The target was the bacterial large ribosomal subunit protein uL18.

Target sequence: MSSKTLSSRKRVHRRIRKKISGTATRPRLSVYRSNKSIYAQLINDETATTLVAACLKEVEVSGSKIDQARAVGRALATKAMEAGITTVVFDRSGYIYHGRVKALAEGARGERKEDGTNELLQF

Starting nanobody, numbered sequentially rather than by an antibody scheme: QVQLVESGGALVQPGGSLRLSCAASGFTGITLIMRWYRQAPGKEREWVAGITYPDDRTSYEDSVKGRFTISRDDARNTVYLQMNSLKPEDTAVYYCAKDVLEDDGSVYDYWGQGTQVTVSS

All structures and binding outcomes here were predicted by computer, not measured.

## Round 1: D99->N/V107->I

In the binder's CDR3 loop, D99 only grazed target T50, and V107 only grazed target A53. With D99->N/V107->I in place, the target was predicted to be engaged better than by the starting design, and this variant became the incumbent.

N99 still made little contact, but the longer I107 settled against target V52 and A53. Added hydrophobic contact or removal of a charge could have helped; this round could not separate them.

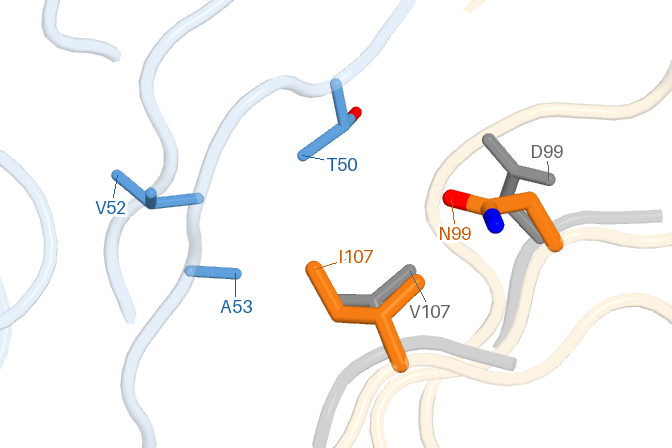
D99->N/V107->I beside target T50, V52 and A53, with old side chains gray, new ones orange and target residues blue. In every panel, a dashed line is a polar contact in that particular model; a bond that most other predictions lack is treated as absent in the text.

## Round 2: S59->V/G105->K

S59 in CDR2 brushed target D45 and A48, while the backbone of G105 in CDR3 hydrogen-bonded to target K79. Predicted binding deteriorated versus the incumbent, so the pair was dropped.

V59 rested on target A48, and K105 on target E58, keeping the K79 bond. However, binder D103 lost its packing against target K57 and its backbone bond to E58. Those losses may have outweighed the gains, though neither replacement could be blamed alone.

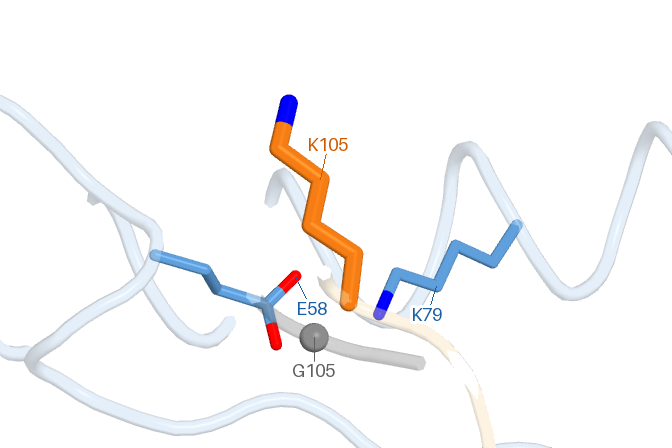
G105->K with target E58 and K79.

## Round 3: D55->E

D55 in CDR2 formed a salt bridge with target R28, close to the like-charged target D91. The short version for D55->E: likely no change in predicted binding, and D55 stayed.

Glutamate preserved both the attraction and the repulsion, which may explain why its extra length mattered little.

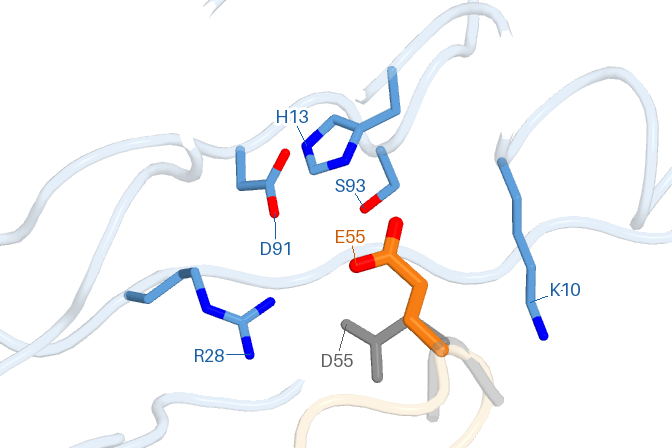
D55->E among target residues including R28 and D91.

## Round 4: L32->F/G105->L

L32 in CDR1 lay against target Q41, T50 and A53, and binder G105 had its backbone bond to target K79. With both replaced, modelled engagement was far worse than the incumbent's, and neither change was kept.

The binder could not be placed reliably, leaving no contacts to interpret. Phenylalanine might have crowded the target's strands, or losing glycine might have strained CDR3.

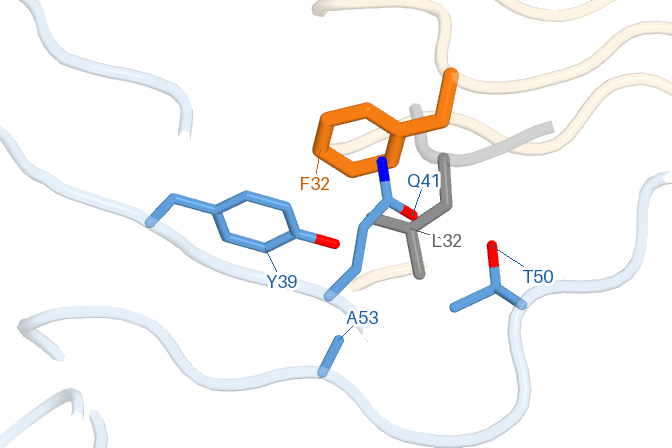
L32->F with target Y39, Q41, T50 and A53.

## Round 5: D103->N

D103 in CDR3 met a target helix, lying against K57, forming a salt bridge with it and sharing a backbone hydrogen bond with E58. Predicted binding held steady with D103->N, and the incumbent remained.

Asparagine lost the salt bridge but kept the other contacts, suggesting that the charge contributed little here.

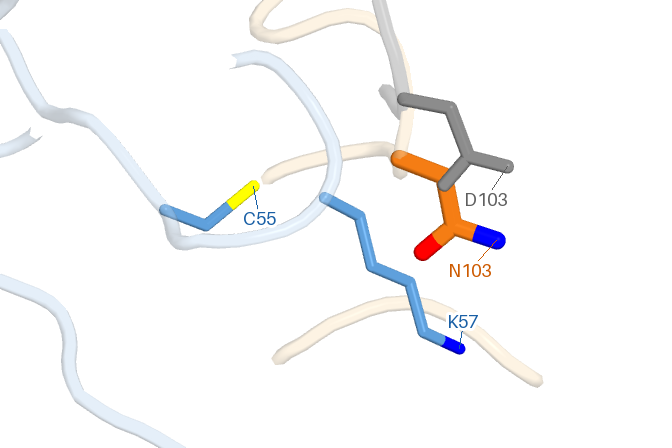
D103->N with target C55 and K57.

## Round 6: L101->V

L101 in CDR3 stretched across A53, A54 and C55 on a target strand. In short, L101->V was expected to bind far worse, and leucine stayed.

Valine reached only A53, and binder L32 lost its own contact with that residue. The shorter side chain probably could not cover this hydrophobic patch.

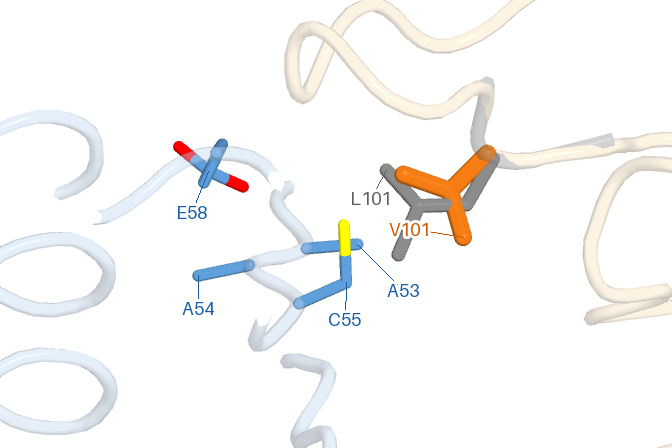
L101->V with target A53, A54, C55 and E58.

## Round 7: P54->V

P54 in CDR2 sat against target Y32. With P54->V in place, the target was predicted to be engaged better than by the incumbent, and the replacement was carried forward.

Valine also sat against Y32. Meanwhile, binder L32 lost contact with target Q41 and A53, and binder Y53 lost its backbone bond to Q41. The contacts did not explain the gain, although removing proline's backbone constraint may have let the loop relax.

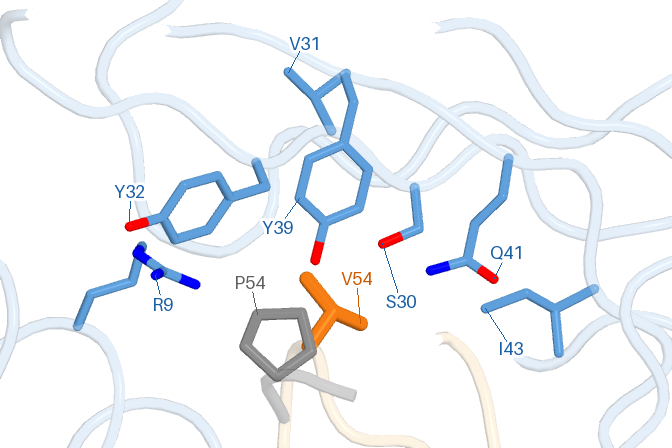
P54->V among target residues including Y32, Y39 and Q41.

## Round 8: I107->V

This replacement restored the binder's starting valine where I107 had leaned on target V52 and A53. Computed binding held steady versus the incumbent, which kept I107.

Valine hardly reached A53, while binder L101 picked up target Y39. Isoleucine's extra packing seemed dispensable, hinting that position 99 had mattered more in round 1.

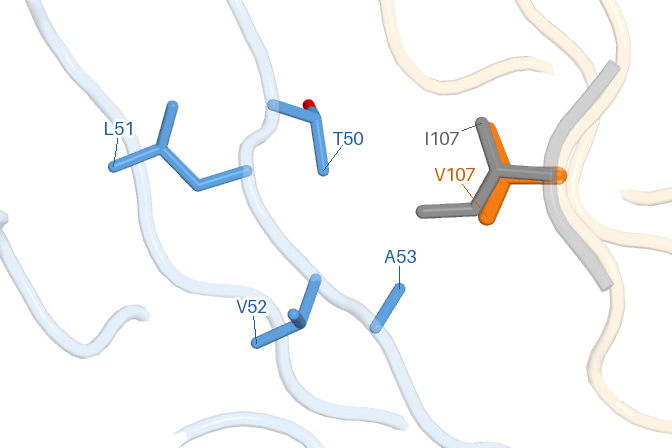
I107->V along target T50, L51, V52 and A53.

## Round 9: I33->D

I33 in CDR1 lay along A48, T49 and T50 of a target strand. The short version for I33->D: likely better binding, by prediction, and a new incumbent.

Aspartate kept the A48 contact and hydrogen-bonded to the T50 backbone. Binder framework residue W47 gained a bond to the backbone of target T47, although binder R35 lost one to A48. A strand's free backbone groups need polar partners, which may be why aspartate suited this spot better than isoleucine.

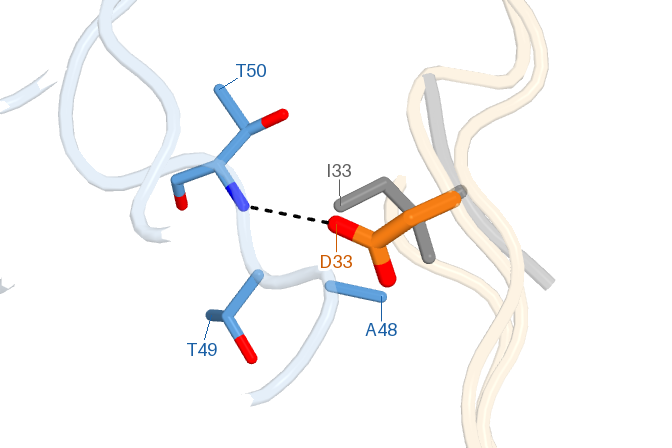
I33->D with target A48, T49 and T50.

## Round 10: N99->Y

By now, binder N99 was hydrogen-bonded to the backbone of target T50. With N99->Y in place, predicted engagement was worse than the incumbent's, so asparagine stayed.

Tyrosine pressed against T50 without that bond, and binder W47 lost its bond to target T47. Packing appeared to be a poor substitute for hydrogen bonding along this stretch.

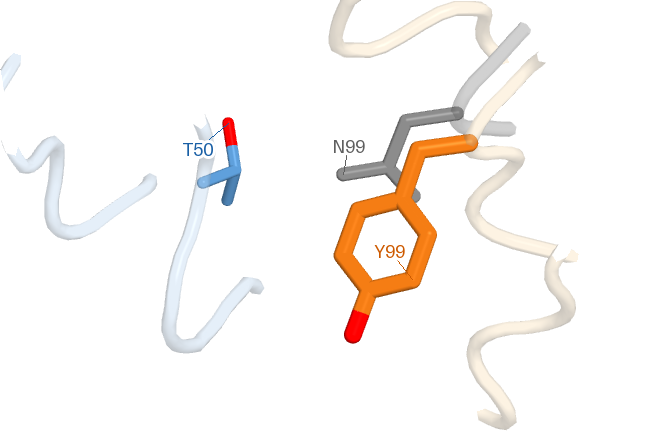
N99->Y next to target T50.

## Round 11: T52->Y

T52 in CDR2 nestled against target I43 and A48. Predicted binding deteriorated sharply with T52->Y, and the incumbent stood.

Tyrosine kept both contacts and added a hydrogen bond to the backbone of target T49. However, the bonds from binder D33 to target T50 and from binder W47 to target T47 disappeared. The large ring probably displaced its neighbours.

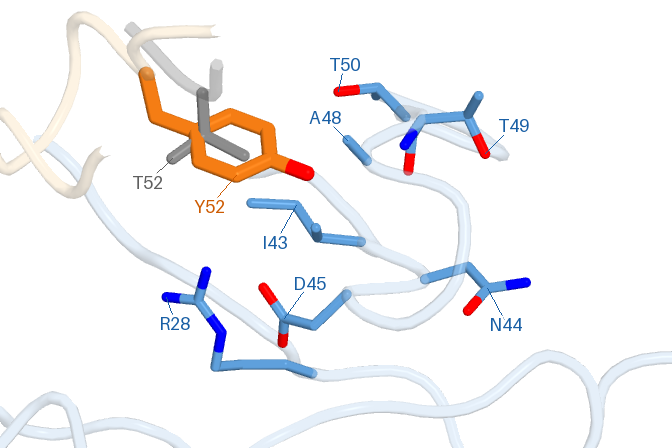
T52->Y among target residues including I43, A48, T49 and T50.

## Round 12: N99->D

The starting aspartate returned in place of binder N99, which had bonded to the backbone of target T50. In short, N99->D was expected to bind far worse, and it was discarded.

Aspartate only skimmed target T49 and T50. It matches asparagine in size but lacks the amide hydrogen-bond donor, and its charge may also have repelled binder D33. Together with the tyrosine result, this pointed to a need for a compact, neutral donor.

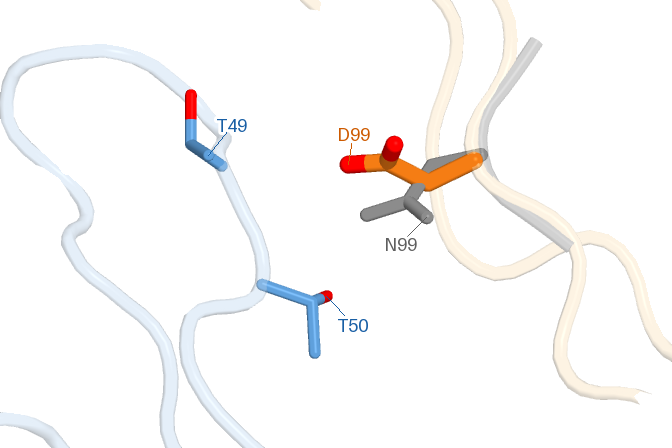
N99->D with target T49 and T50.

## Round 13: L32->W

In the incumbent, L32 touched target T50 and A53. With L32->W in place, modelled engagement was far worse, and leucine was retained.

Tryptophan additionally reached target Y39 and Q41, but binder N99 lost its T50 bond and binder L101 came off A53. The bulk likely pushed CDR3 out of place, an idea consistent with the phenylalanine-containing pair in round 4.

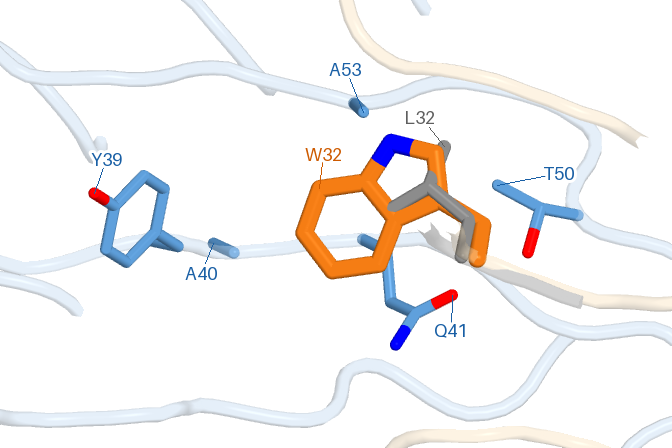
L32->W among target residues including Y39, Q41, T50 and A53.

## Round 14: S59->F

Binder S59 made only glancing contact with the target stretch from D45 to A48. With S59->F, predicted binding fell far below that of the incumbent, which stayed unchanged.

Phenylalanine lay against target D45 and A48, but binder R57 lost its salt bridge to D45, and binder N99 its bond to target T50. A large nonpolar ring probably fitted poorly beside this acidic loop.

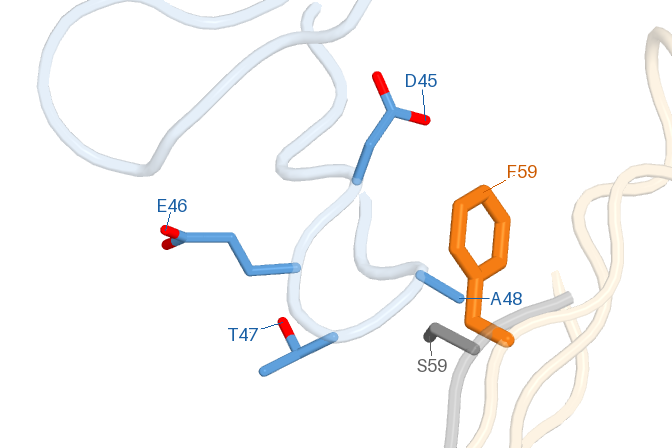
S59->F with target D45, E46, T47 and A48.

## Round 15: E102->Y

E102 in CDR3 scarcely reached target C55. The short version for E102->Y: likely no change in computed binding, so it was not adopted.

Tyrosine made just as little contact, suggesting that this position lay at the margin of the interface.

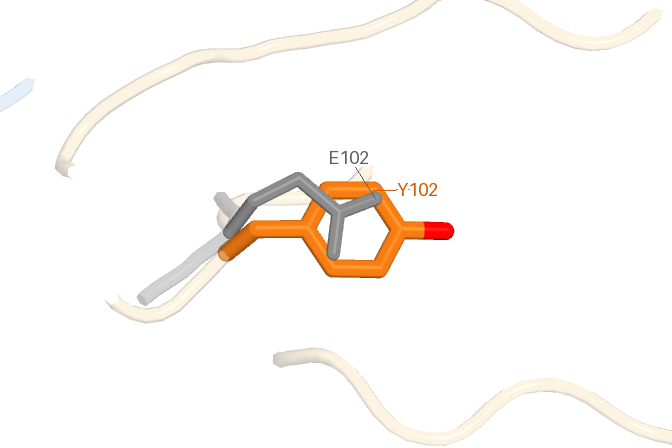
E102->Y, with no target residue close enough to be drawn.

## The final design and what uL18 wants

The best design overall came from round 9. It carried I33->D/P54->V/D99->N/V107->I and was predicted to bind far better than the start, with a confidently modelled interface.

Final sequence: QVQLVESGGALVQPGGSLRLSCAASGFTGITLDMRWYRQAPGKEREWVAGITYVDDRTSYEDSVKGRFTISRDDARNTVYLQMNSLKPEDTAVYYCAKNVLEDDGSIYDYWGQGTQVTVSS

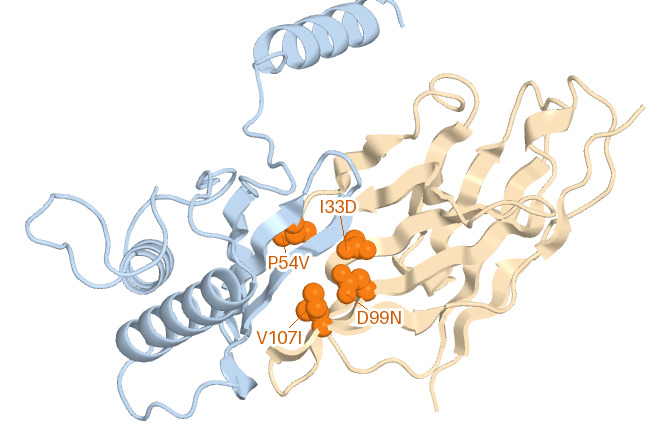
The final complex, with the target pale blue, the binder pale orange and side chains that differ from the start as orange spheres.

The predictions favored compact polar partners for the target backbone from T47 to T50: aspartate at binder position 33 and asparagine at 99, supported by W47. They also favored medium-sized aliphatic side chains on the target's strands, with binder L32 on T50 and A53, L101 on Y39, A53 and C55, and V54 on Y32.

Around that core, binder D55 paired with target R28, and binder R57 with target D45 and D91, while binder D103 and G105 reached the target's helices. The predictions tolerated glutamate at 55, tyrosine at 102, asparagine at 103 and valine at 107.

They argued against shortening binder L101, placing aspartate or tyrosine at 99, and adding aromatic bulk at 32, 52 or 59. Tried singly, those rings made contacts of their own, but each cost a hydrogen bond to the backbone of target T50.